Shaping a nanobody against flagellar FliJ

The target is FliJ from Desulfurivibrio, a protein of the flagellar export machinery. The site is a mostly helical surface, together with the loop at the start of the chain.

Target sequence: MKPLTGQAHNQAMDPWMALEQYTAMQEEHLEALRRGNLREMSRWQAERERAFTILQRALDGLGDLRLLKDQGLVQHLRERIGALLARENLLRKQVRDHRQRTREQLASLRKGRQAVRRLGTQPEATPRPRFISNLA

Starting nanobody: QVKLQQSGGGLVQPGGSLRLSCAASESISGSHLVGWYRQAPGNQRELVATISSSGRTRYADSVKGRFTISRDNAKNTVYLQMNNLEPGDTAVYYCNLLIIESRGGYAQYWGQGTQVTVSS

All structures and effects on binding here come from computer prediction, not laboratory experiments. Numbering runs sequentially along each chain rather than by an antibody scheme. Every change is made in the binder, and each variant is built from and compared with the reference, the best design so far.

Do phenylalanine in place of Leu33 in CDR1 and asparagine in place of Tyr109 in CDR3 reduce predicted affinity? Yes, greatly. Leu33 rests against target Met17, Glu20 and Gln21, and Tyr109 against target Gly6, but the variant finds no reliable placement. The ring may be too bulky, though the two changes cannot be separated.

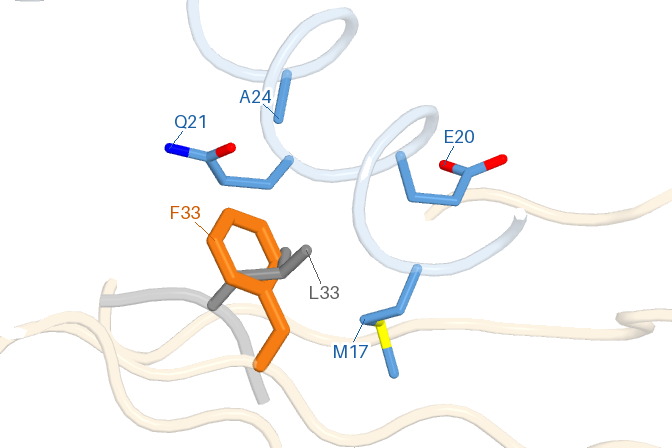
Phenylalanine (orange) in place of Leu33 (gray), with target Met17, Glu20, Gln21 and Ala24 (blue). These views use one predicted model apiece and draw its polar contacts as dashes; the text counts only contacts that most of the models share.

Are histidines in place of Arg56 in CDR2 and Ala107 in CDR3 predicted to strengthen or weaken binding? To strengthen it, and this variant becomes the reference. Arg56 forms a salt bridge with target Glu31, whereas His56 hydrogen-bonds to target Glu27 and Glu31 and lies against Glu28. Ala107 only grazes target His9, while His107 leans on target Ala8. A compact hydrogen-bond donor may suit the acidic patch, but either change could be responsible.

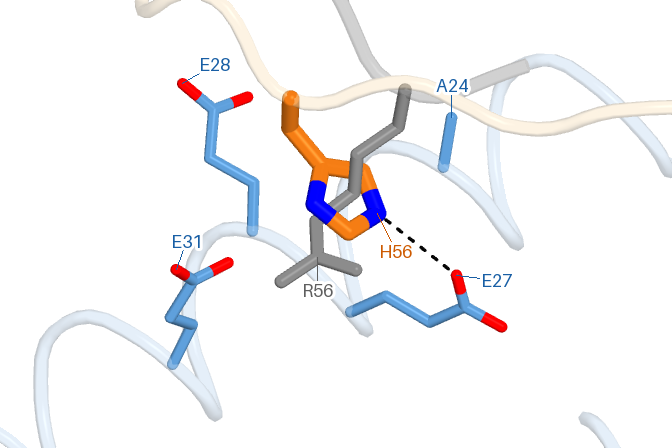
Histidine in place of Arg56, with target Ala24, Glu27, Glu28 and Glu31.

Is it fair to say that tyrosine in place of His32 outperforms the reference? No, it is predicted to bind less well. Neither side chain at this CDR1 position touches the target steadily. Binder His56 loses its hydrogen bond to target Glu31, so the effect may be indirect.

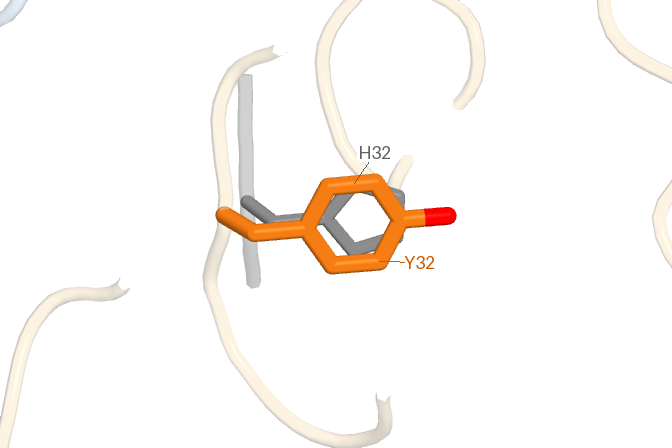
Tyrosine in place of His32, with no target residue close enough to draw.

What is the verdict on phenylalanine in place of Tyr106 in CDR3? Neutral, by prediction, so tyrosine stays. The hydrogen bond to the backbone of target Gln11 disappears and the pose shifts, leaving the ring against target Gln11, Ala12 and Met13 but away from Ile54. The hydroxyl appears dispensable.

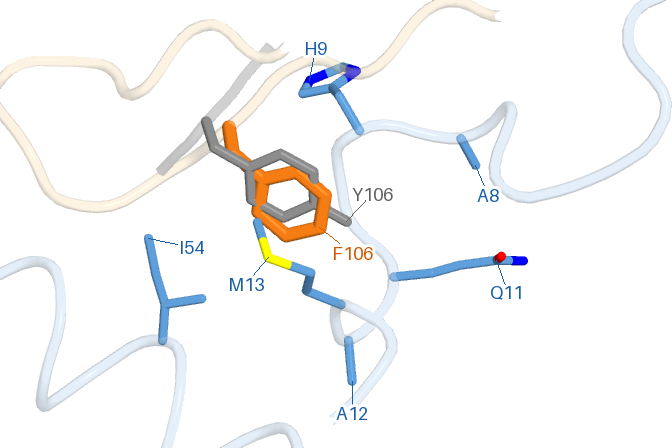
Phenylalanine in place of Tyr106, with target Gln11, Ala12, Met13 and Ile54.

Do threonine in place of Ser31 in CDR1 and histidine in place of Arg58 in CDR2 improve on the reference? No, they are a large predicted step backward. Ser31 hydrogen-bonds to target Arg43 and Glu47, and Arg58 forms salt bridges with target Glu20 and Glu27. With both replaced, no dependable pose emerges, and either could be the cause.

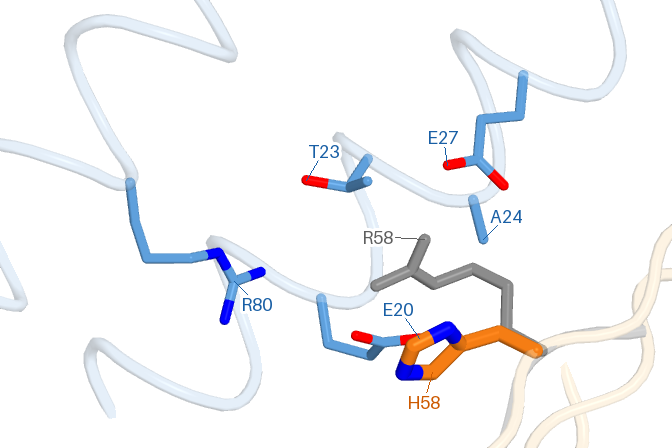
Histidine in place of Arg58, overlaid on the reference pose, with target Glu20, Thr23, Ala24, Glu27 and Arg80.

Do aspartate in place of Ser102 and asparagine in place of Tyr109, both in CDR3, reduce predicted affinity? No, it stays about level, and neither is kept. Position 102 trades a backbone hydrogen bond to target Arg50 for a salt bridge, while Asn109 leaves target Gly6 and just brushes Gln7. That asparagine is tolerated here casts suspicion on Phe33 in the first variant.

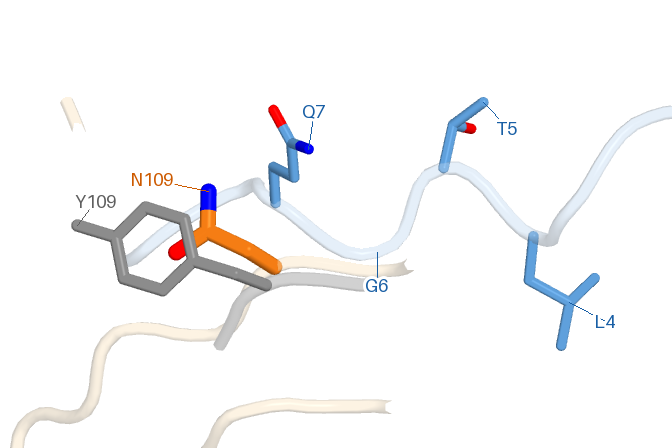
Asparagine in place of Tyr109, with target Leu4, Thr5, Gly6 and Gln7.

Is threonine in place of Leu98 in CDR3 predicted to strengthen or weaken binding? To strengthen it greatly, making this the new reference. Leucine touches target Met13 and Gln21, threonine only Gln21, and binder Tyr106 regains a hydrogen bond to the backbone of target Met13. A smaller, polar side chain may suit the neighboring glutamine and give the loop room to settle.

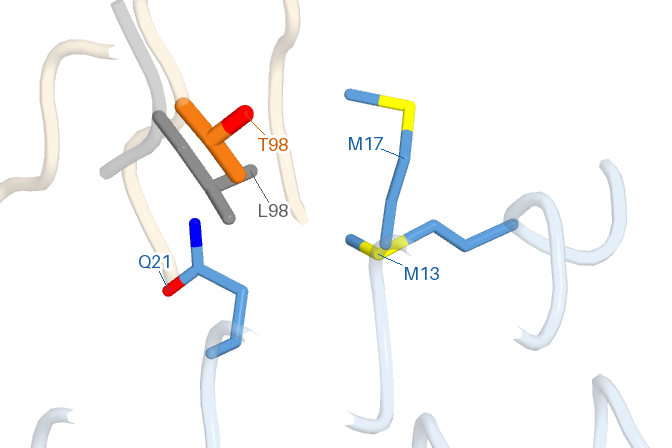
Threonine in place of Leu98, with target Met13, Met17 and Gln21.

Can threonine in place of Ser102 be said to outperform the reference? No, predicted binding is on par, and serine stays. Serine now scarcely reaches target Arg50, while threonine rests against it. The extra methyl group adds contact without evident benefit.

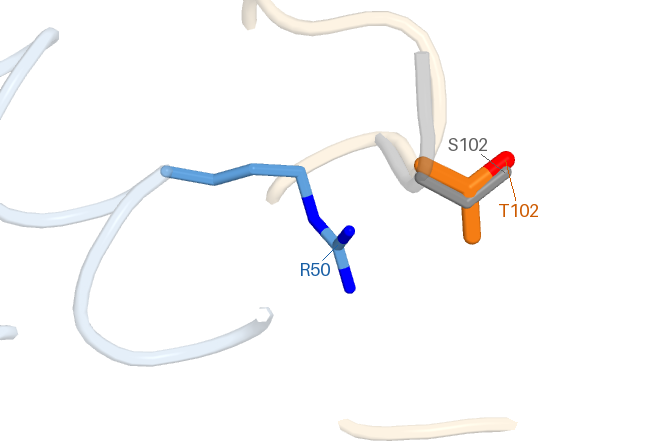
Threonine in place of Ser102, with target Arg50.

And the verdict on aspartate in place of Ser102, by itself? Predicted to be neutral, and not kept. A glancing contact with target Arg50 becomes a salt bridge. The charges match, but the pairing may only repay the cost of stripping water from them.

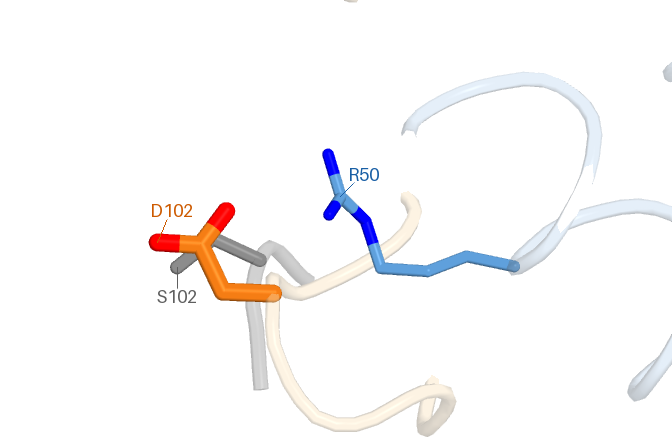
Aspartate in place of Ser102, with target Arg50.

Are isoleucine in place of His56 and leucine in place of Thr98 an improvement? No, predicted binding is far weaker. Isoleucine still touches target Glu27 but cannot hydrogen-bond to it or to Glu31. Leucine regains target Met13, and the pose shifts. Leucine has already fared worse than threonine here, so the share due to isoleucine is unknown.

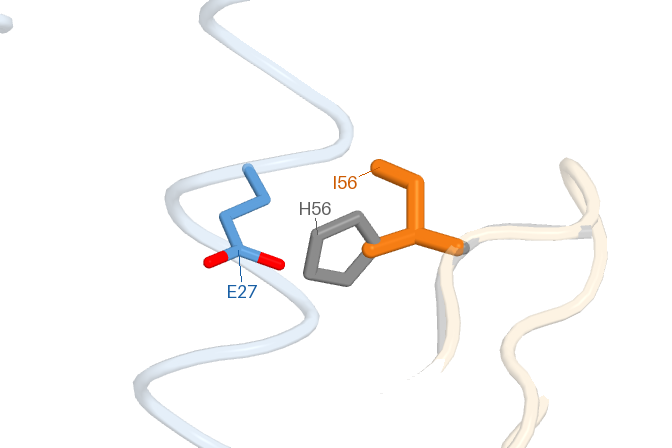
Isoleucine in place of His56, with the reference overlaid on the variant's pose and target Glu27 shown.

Does aspartate in place of Leu33 reduce predicted affinity? Yes, sharply. Leucine now sits against target Gln21 and Ala24, and with aspartate the complex has no reliable arrangement. Swapping a hydrophobic side chain for a negative charge near target Glu20 probably brings repulsion as well as lost packing.

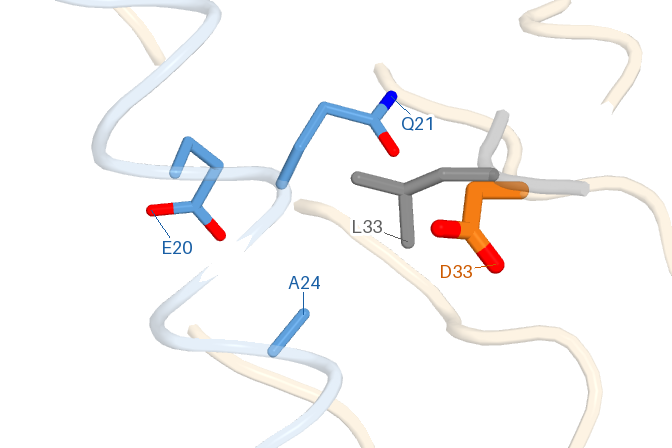
Aspartate in place of Leu33, overlaid on the reference pose, with target Glu20, Gln21 and Ala24.

Is histidine in place of Arg58, alone, predicted to strengthen or weaken binding? To weaken it greatly. Arginine lies across target Thr23 and Ala24 and pairs with both Glu20 and Glu27, despite the like charge of target Arg80 nearby. Histidine, shorter and mostly uncharged, yields no trustworthy pose. This change could by itself account for the earlier result with Thr31.

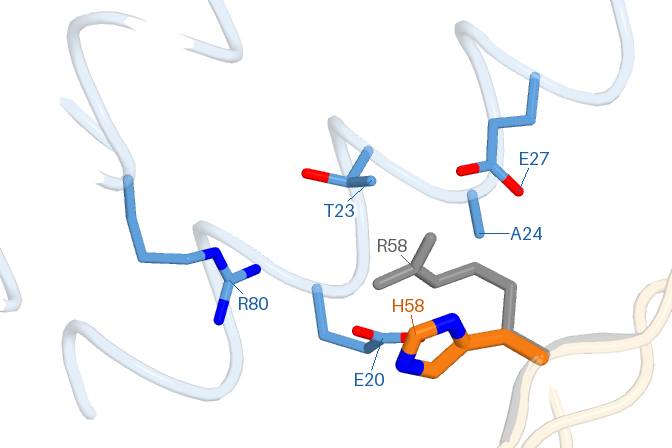
Histidine in place of Arg58, overlaid on the reference pose, with target Glu20, Thr23, Ala24, Glu27 and Arg80.

Would it be accurate to say that asparagine in place of Ser52 in CDR2 outperforms the reference? No, it is predicted to fall far short. Serine hydrogen-bonds to target Glu28, whereas asparagine only skims target Ala24 and Glu28. Binder Ser31 and Thr50 also lose their hydrogen bonds, to target Glu47 and Glu20, suggesting that the larger side chain disturbs a close fit.

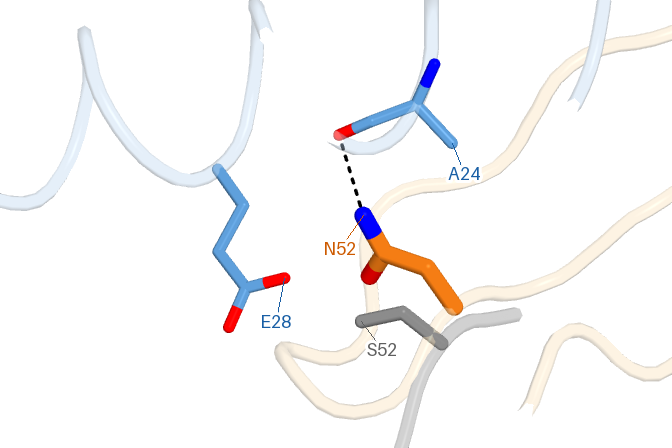
Asparagine in place of Ser52, with target Ala24 and Glu28.

What is the verdict on serine in place of Thr98 with leucine in place of Tyr106? Detrimental, by prediction. Serine makes only faint contact with target Gln21, where threonine packs. Leucine keeps target Met13 and Ile54 but loses the hydrogen bonds to the backbone of Gln11 and Met13. Either loss could matter.

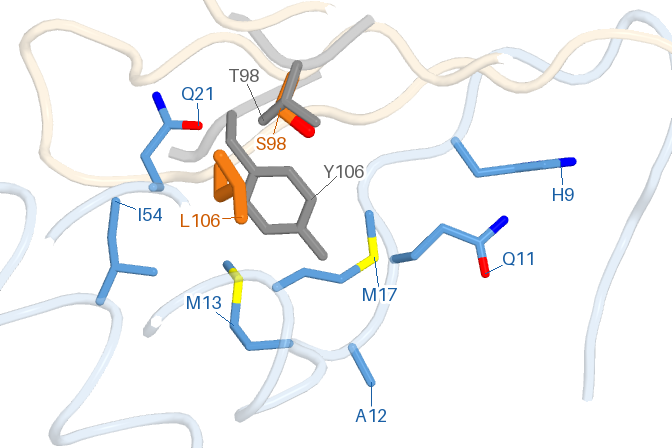
Serine in place of Thr98 and leucine in place of Tyr106, with target Gln11, Met13, Met17, Gln21 and Ile54.

Is lysine in place of Thr98 an improvement? No, it is a major predicted setback. Threonine fits against target Gln21, while lysine leaves the binder without a credible pose. A long, charged side chain probably cannot be accommodated beside target Met13 and Met17.

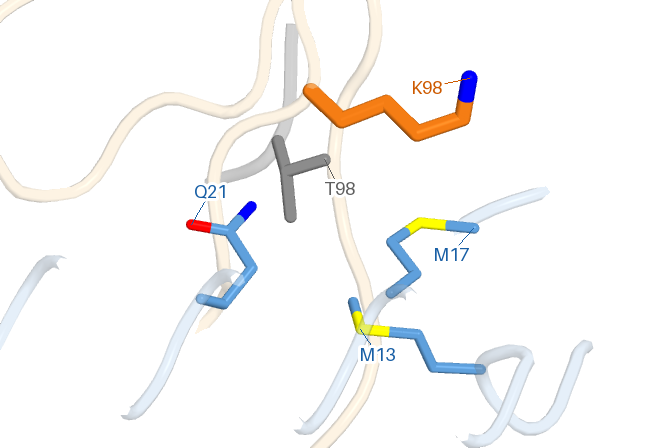
Lysine in place of Thr98, with target Met13, Met17 and Gln21.

Does alanine in place of Thr50 in CDR2 reduce predicted affinity? Yes, by a wide margin. Threonine both touches and hydrogen-bonds to target Glu20. Alanine has no hydroxyl and less bulk, and its placement is uncertain, which suggests that this small contact helps anchor the binder.

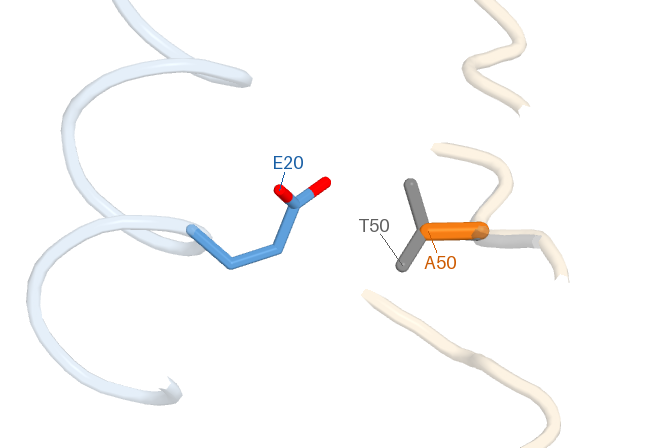
Alanine in place of Thr50, overlaid on the reference pose, with target Glu20.

Is glutamine in place of Arg58 predicted to strengthen or weaken binding? To weaken it greatly. Glutamine touches only target Glu20 and makes neither salt bridge, and binder Thr50 loses its hydrogen bond to that glutamate. As with histidine, polarity seems no substitute for arginine's reach and charge.

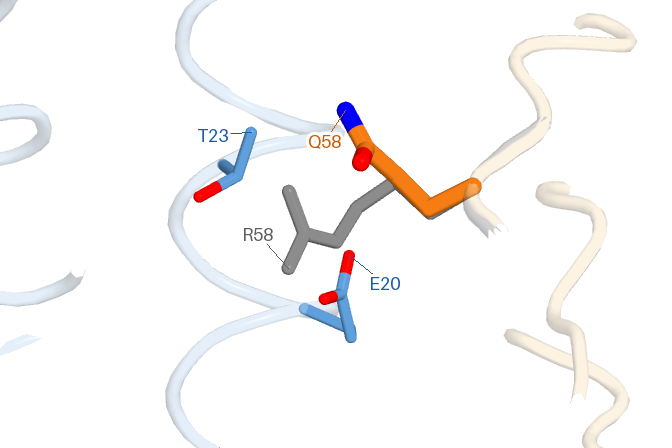
Glutamine in place of Arg58, with the reference overlaid on the variant's pose and target Glu20 and Thr23 shown.

The best design overall carries His56, Thr98 and His107. It is predicted to bind far better than the starting nanobody, with a confidently modelled interface.

Final sequence: QVKLQQSGGGLVQPGGSLRLSCAASESISGSHLVGWYRQAPGNQRELVATISSSGHTRYADSVKGRFTISRDNAKNTVYLQMNNLEPGDTAVYYCNLTIIESRGGYHQYWGQGTQVTVSS

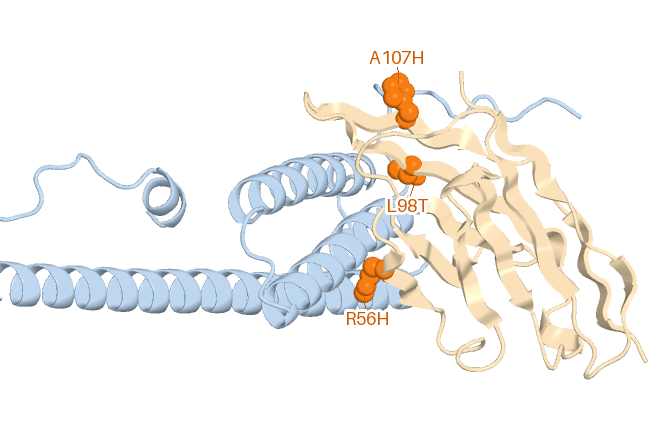
The final complex, with the target pale blue, the binder pale orange and the changed side chains as orange spheres.

What does this target want from a binder? The predictions favor a CDR2 that matches the target's row of glutamates: Arg58 spanning Glu20 and Glu27, Thr50 bonding to Glu20, and a small serine at 52 bonding to Glu28. His56 suits target Glu27 and Glu31, though its benefit is seen only together with His107. Beside target Gln21, they favor hydrophobic leucine at binder position 33 and compact threonine at 98. An aromatic ring at 106 serves against target Met13, with or without its hydroxyl, and position 102 accepts serine, threonine or aspartate about equally.

The predictions argue against a shorter, neutral side chain at binder position 58, alanine at 50, asparagine at 52, tyrosine at 32, an acid or possibly a bulky ring at 33, and leucine or lysine at 98.